Client: The target is an OmpR/PhoB-type domain-containing protein from Alphaproteobacteria: MADTHVVSALKNKRGELAGTIDALQDQLRQAFIDMDHIDASLRMFVPDIELEEIKPKPLPPRHRAFKGQVTRAILAMLRKEGPMDARAITLRLMAERELNLNDAGLQKAMHKRIGAALRNLRERTLVVSEAGKSGLLRWSVVV

The starting nanobody, numbered sequentially along its chain, is: QVQLVESGGGLVQPGRSLRLSCAASGYTYGFIYMAWYRQAPGKQRELVASILYNGRTDYADSVKGRFTISRDNGKNTVYLQMNSLKPEDTAVYYCNVNFLDYWGQGTQVTVSS

In silico complex, binder last:
Amino acid sequence: MADTHVVSALKNKRGELAGTIDALQDQLRQAFIDMDHIDASLRMFVPDIELEEIKPKPLPPRHRAFKGQVTRAILAMLRKEGPMDARAITLRLMAERELNLNDAGLQKAMHKRIGAALRNLRERTLVVSEAGKSGLLRWSVVV
Amino acid sequence: QVQLVESGGGLVQPGRSLRLSCAASGYTYGFIYMAWYRQAPGKQRELVASILYNGRTDYADSVKGRFTISRDNGKNTVYLQMNSLKPEDTAVYYCNVNFLDYWGQGTQVTVSS
Repeated sequence: MADTHVVSALKNKRGELAGTIDALQDQLRQAFIDMDHIDASLRMFVPDIELEEIKPKPLPPRHRAFKGQVTRAILAMLRKEGPMDARAITLRLMAERELNLNDAGLQKAMHKRIGAALRNLRERTLVVSEAGKSGLLRWSVVV
Repeated sequence: QVQLVESGGGLVQPGRSLRLSCAASGYTYGFIYMAWYRQAPGKQRELVASILYNGRTDYADSVKGRFTISRDNGKNTVYLQMNSLKPEDTAVYYCNVNFLDYWGQGTQVTVSS
């Protein structure tokens, strides 16, 4: 059967859907990892906590509230501490939340999230980045 | 660039003490995690002690009660007080900041009778 314009369009849509499925699978895996790290943190504060008694919250539209909490924390930190690189910001937030800094997988996952948040804040002109003497990007608040 | 300069190592007899220092330069803010690692010949580098910006510490089991990590945030300097030294503590000691891949030359600690 010859490739018509319709068949080419359908092949393209299939490729897009397959890519979407791959991305959703990655998101699901990350959610399980994040849950495991949250549960570990909860047990640090309340050793005998009954995790299964914590009901799922209805999601706000696509994580806006959770993303806003991280964004506000980053801005507050940069206002208070001055310019910082993404690694330092990540470690400070992890330490404040009593997460295991020696968990390399968690550290990498958090660093990736913080990097994405910083780029978004830069697109919104709330922060700027510049190369510091260390060679690492330093982030600071737009005054 | 971030520069780490370790000092205070030496040759000592078992049971003696040494105090290691590490000065960090290259930027003044964002030193959240500072740590001492050590590496003996033929072995992998291992974490010895760590200290956070808020003073919280952690130690390897082999050094608990003998070693004390501290920091001076005003000087971006981390210290390791090593008491009751044993031959097994013989290694090159390195400091690290924020898990970054910047390493100084280290300082040799040799404990031998």

What is the site like?

Consultant: The target presents a helical face with Arg87, Ala88, Leu91 and Arg92, flanked by Leu101 and Gln107. Nearby lie the Pro83 to Asp85 loop, the Lys133 and Ser134 loop, and Arg138 on a strand. All structures and outcomes here are computed, and none has been tested experimentally.

Client: What does Y29G do in CDR1?

Consultant: Computed binding goes up sharply. Tyr29 rests on target Pro83, whereas Gly29 forms a backbone-to-backbone hydrogen bond with target Asp85. Binder Thr28 also reaches target Arg138, though CDR3 loses contacts with target Leu136 and Ser134. Removing the ring probably lets CDR1 settle closer. This becomes the best design so far.

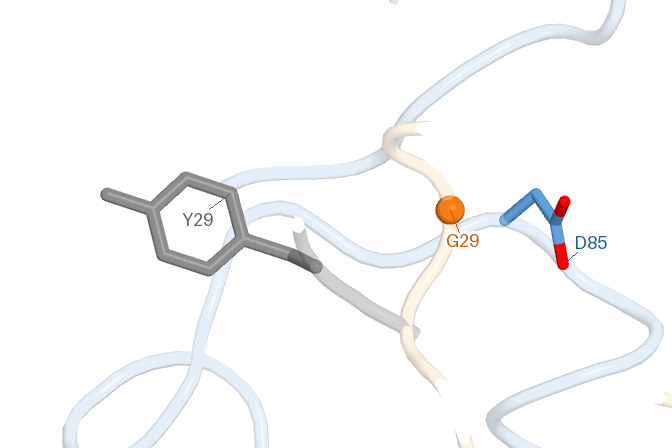
Y29G near target Asp85, with the old side chain gray, the new residue orange and the target blue. These views use one predicted model apiece and draw its polar contacts as dashes; only those that persist from model to model count as bonds in the text.

Client: And F99E, in CDR3?

Consultant: Predicted affinity is far lower. Phe99 lies against target Leu91, Leu101 and Gln107, and with Glu99 the complex cannot be placed reliably. A charge probably suits that largely hydrophobic patch poorly.

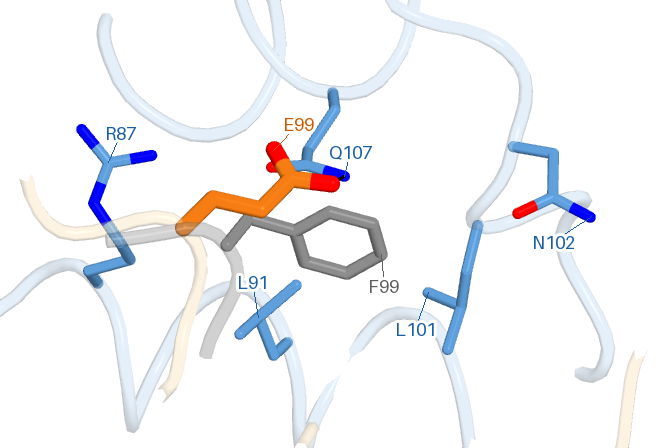
F99E among target Arg87, Leu91, Leu101 and Gln107.

Client: How about Y33E/L52N?

Consultant: The pair comes out far behind in the prediction, with no dependable binding arrangement. Binder Tyr33 and Leu52 only graze the target, both near its Leu101. Added polarity there may be costly, but the two effects cannot be separated.

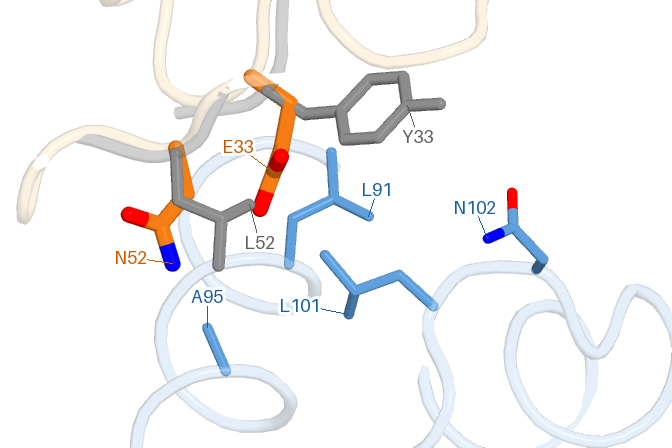
Y33E/L52N overlaid on the earlier pose, near target Leu91, Ala95 and Leu101.

Client: What happens with F99L?

Consultant: It is predicted to diminish binding. Leu99 keeps target Leu101 but gives up Leu91 and Gln107. New hydrogen bonds from the binder backbone to target Arg87 do not compensate, suggesting that the patch favors the ring's breadth as well as its hydrophobicity.

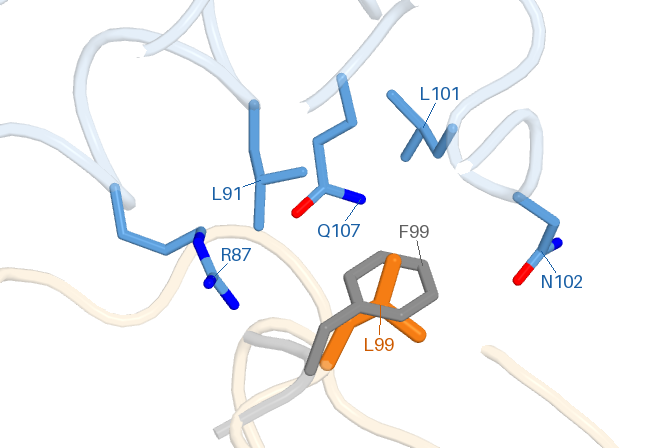
F99L with target Arg87, Leu91, Leu101 and Gln107.

Client: And G26E, in CDR1?

Consultant: It is predicted to be neutral. Gly26 only brushes target Lys133 and Ser134, while Glu26 leans on the lysine and makes a backbone hydrogen bond with the serine. The extra contacts bring no evident gain, so Gly26 stays.

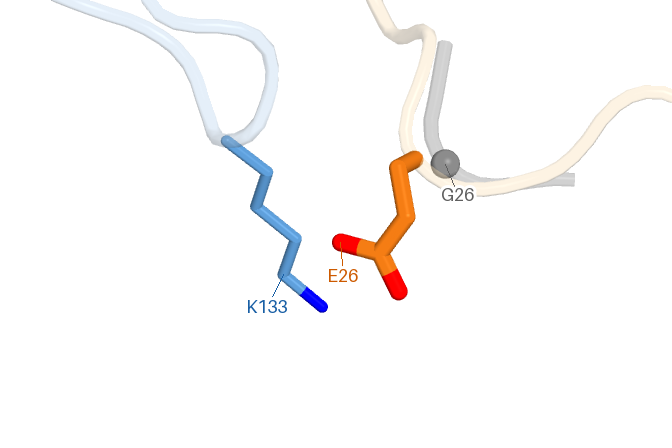
G26E beside target Lys133.

Client: What about T28N/Y33H?

Consultant: Together they are predicted to boost binding. Thr28 simply lies against target Arg138. Asn28 keeps that contact, hydrogen-bonds to Arg138 through its own backbone, and both touches target Lys133 and bonds to its backbone. Binder Gly26 gains a backbone bond with target Ser134, while His33 remains peripheral, like Tyr33. This comparison cannot divide the credit, and both substitutions enter the best design so far.

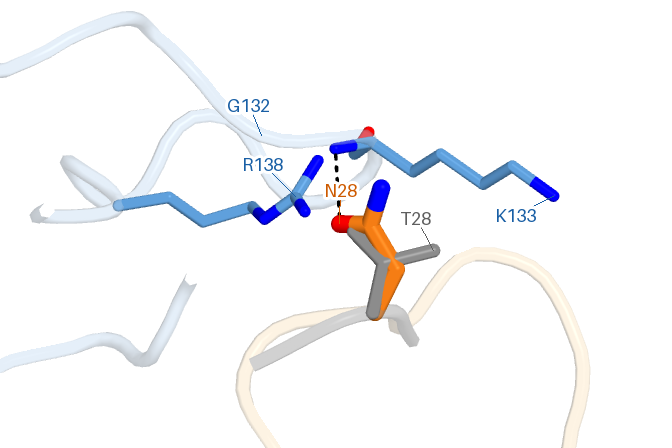
T28N with target Gly132, Lys133 and Arg138.

Client: How does N28H fare on that background?

Consultant: Computed binding goes down. His28 still touches target Arg138 but loses Asn28's hydrogen bonds, and binder Val2 and Gly26 let go of target Ser134. The ring seems unable to reproduce the small amide's geometry.

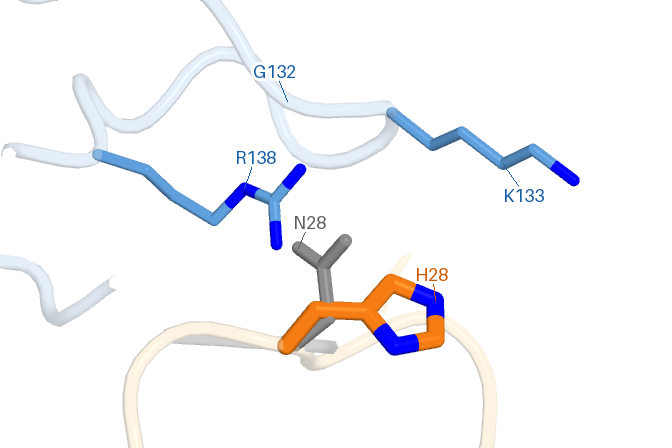
N28H with target Gly132, Lys133 and Arg138.

Client: And I32M/L52W?

Consultant: They are predicted to be strongly deleterious, leaving the docking uncertain. Binder Ile32 nestles among target Met84, Ala88, Leu91 and Arg92, while Leu52 skims target Ala95 and Leu101. Either the flexible methionine or the bulky tryptophan could spoil the fit.

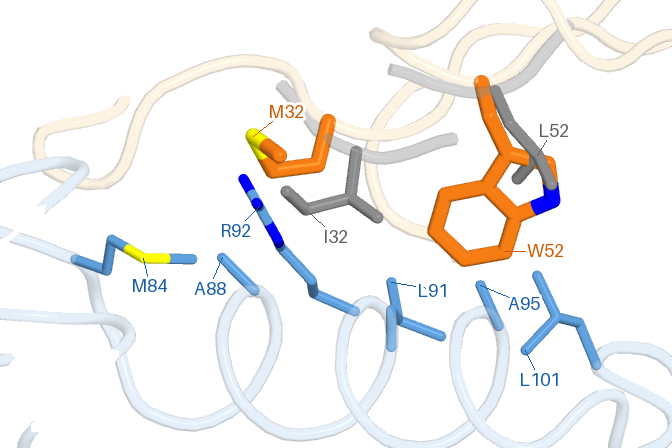
I32M/L52W overlaid on the earlier pose, near target Met84, Ala88, Leu91, Arg92 and Leu101.

Client: What does N28T do?

Consultant: Predicted affinity is lower. Thr28 retains only the packing on target Arg138, without the hydrogen bonds to it and Lys133. Since binder His33 is unchanged, this shows that Asn28 itself contributes in the prediction.

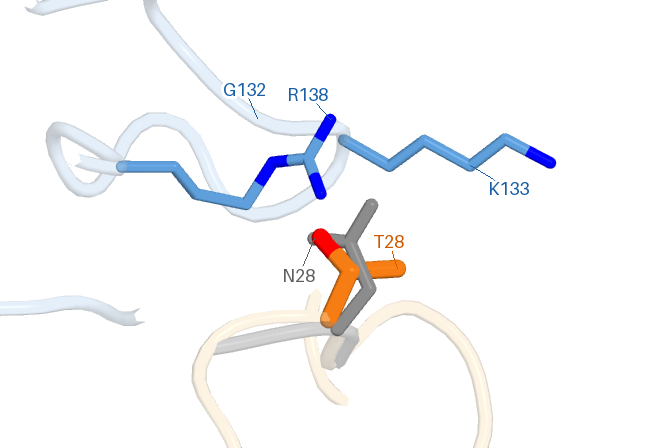
N28T with target Gly132, Lys133 and Arg138.

Client: How about L52M/N98D?

Consultant: Computed binding drops steeply, and no trustworthy pose emerges. Binder Asn98 sits against target Arg87 and Leu91. Aspartate might seem to suit the arginine, but it also puts charge beside the leucine. Met52, replacing a marginal contact, could share the blame.

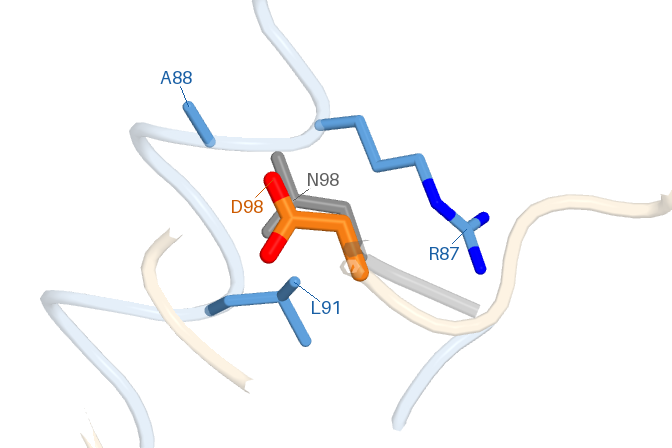
N98D near target Arg87, Ala88 and Leu91.

Client: And G26I/R56I?

Consultant: This candidate comes out far behind in the prediction, its placement unresolved. Binder Gly26 bonds to the backbone of target Ser134, while Arg56 in CDR2 has no lasting contact. Branched isoleucine may strain CDR1, though an indirect effect from position 56 is possible.

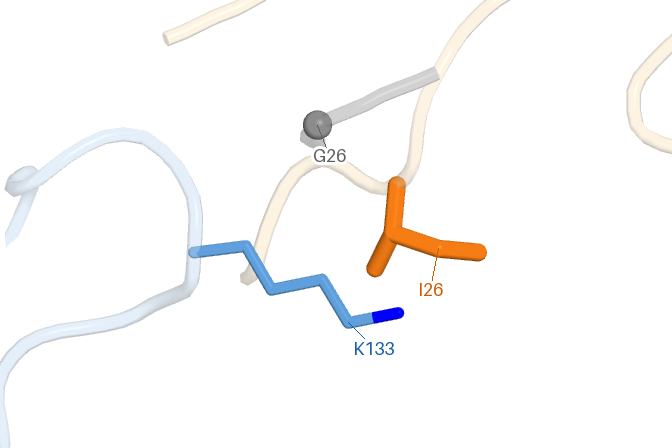
G26I overlaid on the earlier pose, beside target Lys133.

Client: What about G26I/Y53T?

Consultant: Predicted affinity is much lower, again without a credible pose. Binder Tyr53 lies against target Arg92, and threonine is probably too short to replace it. With Ile26 also present, the cause stays open.

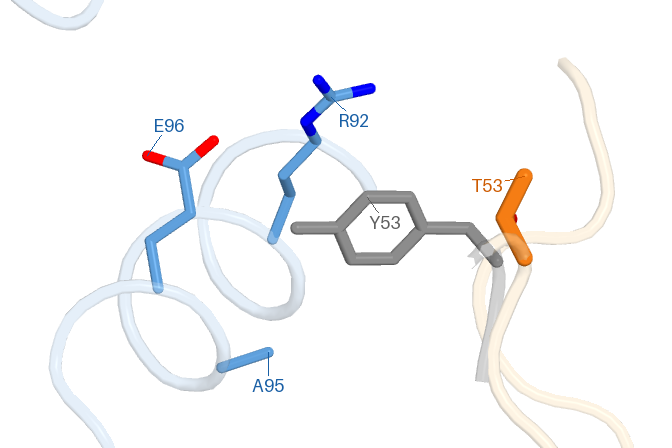
Y53T overlaid on the earlier pose, near target Arg92, Ala95 and Glu96.

Client: How does Y27P/G30S do?

Consultant: It is predicted to diminish binding greatly. Tyr27 touches and hydrogen-bonds to target Asp85, whereas Pro27 contacts target Arg138 instead. Gly30 just grazes target Ala88, and Ser30 meets target Met84. The binder's hydrogen bonds to target Lys133 and Ser134 also vanish, suggesting a reshaped CDR1.

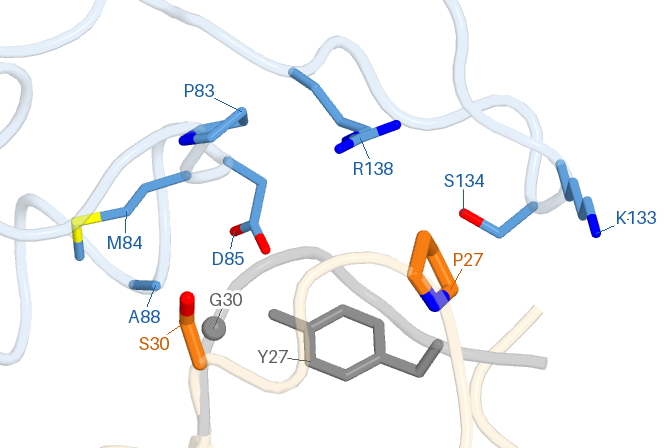
Y27P/G30S with target Met84, Asp85, Lys133, Ser134 and Arg138.

Client: And G30W/I32F?

Consultant: Computed binding goes down heavily, and the complex is poorly defined. Binder Gly30 and Ile32 both sit near target Ala88, where two aromatic rings may simply not fit.

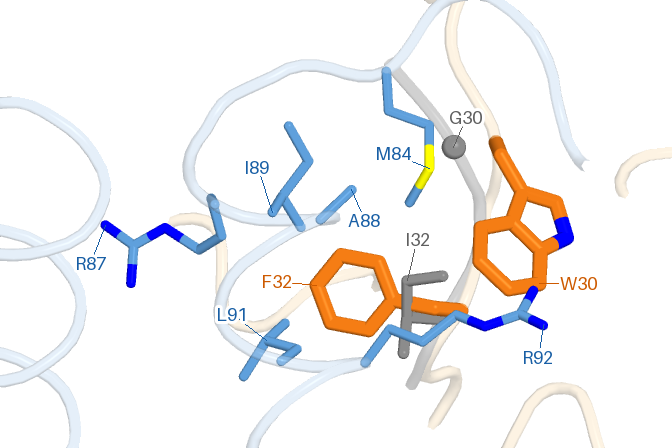
G30W/I32F overlaid on the earlier pose, near target Met84, Ala88, Leu91 and Arg92.

Client: What happens with G29N?

Consultant: It is predicted to be highly deleterious. Asn29 touches target Met84 and hydrogen-bonds to target Asp85 and Arg138. However, Gly29's backbone pairing with Asp85 goes, as do the bonds from binder Gly26 and Asn28 to target Ser134 and Lys133. A side chain here apparently gains local contacts by displacing its neighbors.

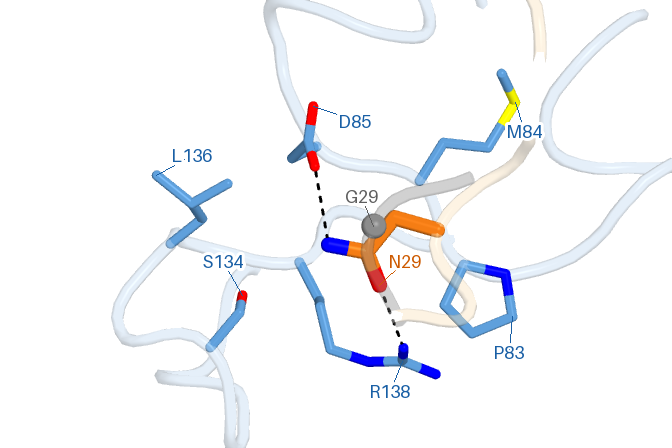
G29N with target Met84, Asp85, Ser134 and Arg138.

Client: And G29D/R56H?

Consultant: The pair falls far behind in the prediction. Asp29 forms a salt bridge with target Arg138 but sits close to the like-charged target Asp85. Binder position 56 stays out of steady contact, and the same CDR1 bonds disappear as with Asn29, which points toward position 29.

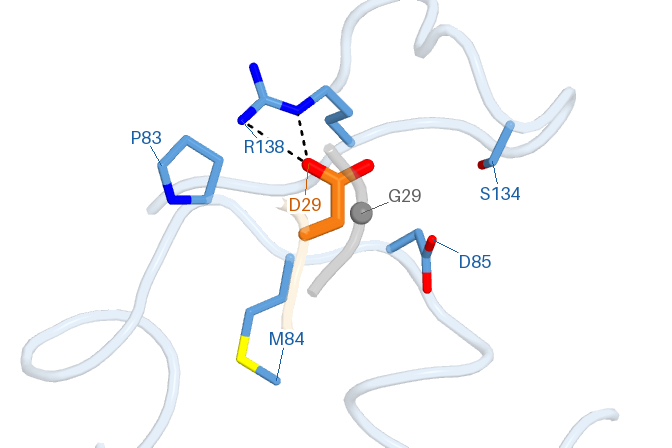
G29D with target Met84, Asp85, Ser134 and Arg138.

Client: How about G30T/N98K?

Consultant: Predicted affinity is far lower, with no reliable docking. Lysine in place of binder Asn98 would bring positive charge toward target Arg87, and Thr30 could crowd target Ala88. Either might be responsible.

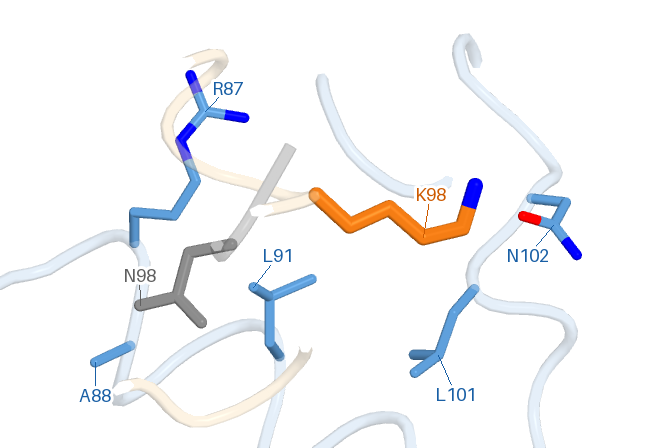
N98K overlaid on the earlier pose, near target Arg87, Ala88 and Leu91.

Client: What does G26N/N98M do?

Consultant: Computed binding goes down sharply, and the pose is uncertain. Asn26 might disturb the backbone bond to target Ser134, or Met98 might be too long beside target Arg87 and Leu91. Neither is tested alone.

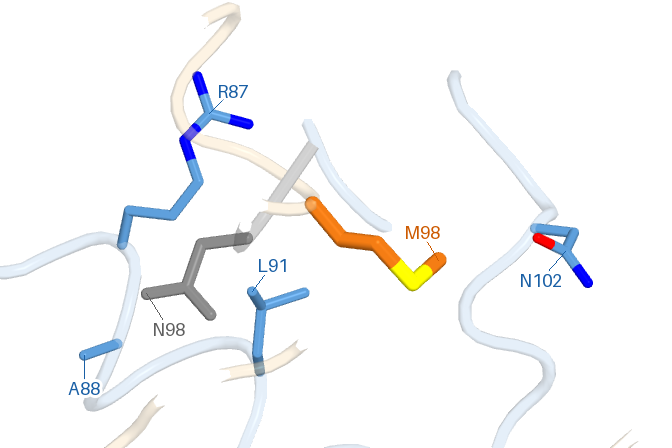
N98M overlaid on the earlier pose, near target Arg87, Ala88 and Leu91.

Client: Which design is best overall?

Consultant: T28N/Y29G/Y33H comes out far ahead of the start in the prediction, with a confidently modelled interface: QVQLVESGGGLVQPGRSLRLSCAASGYNGGFIHMAWYRQAPGKQRELVASILYNGRTDYADSVKGRFTISRDNGKNTVYLQMNSLKPEDTAVYYCNVNFLDYWGQGTQVTVSS

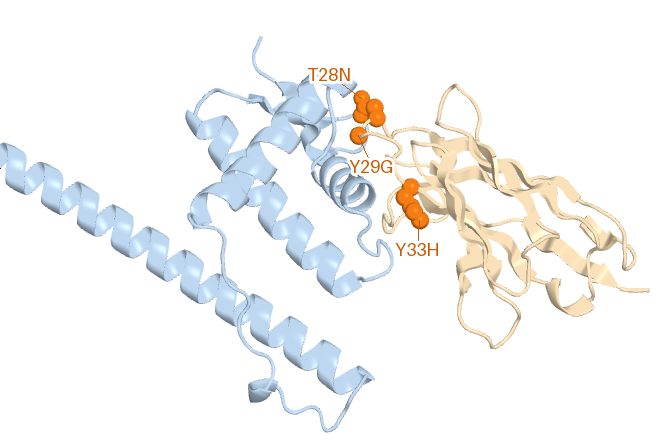
The final complex, with the target pale blue, the binder pale orange and the changed side chains as orange spheres.

Client: What does this target want from a binder?

Consultant: The predictions favor a close-fitting CDR1. Glycine at binder position 29 pairs with the backbone of target Asp85, and asparagine at 28 links target Lys133 and Arg138. Binder Tyr27 also bonds to Asp85, while position 26 pairs with the backbone of target Ser134.

On the helical face, they favor an aromatic ring at binder position 99, spanning target Leu91, Leu101 and Gln107. Binder Ile32, Tyr53 and Asn98 supply further packing and look worth keeping, although they are only changed in pairs.

The predictions argue against charge or a smaller side chain at binder position 99, histidine or threonine at 28, and every side chain tried at 29. Above all, they disfavor new contacts that cost CDR1 its hydrogen bonds to the target backbone.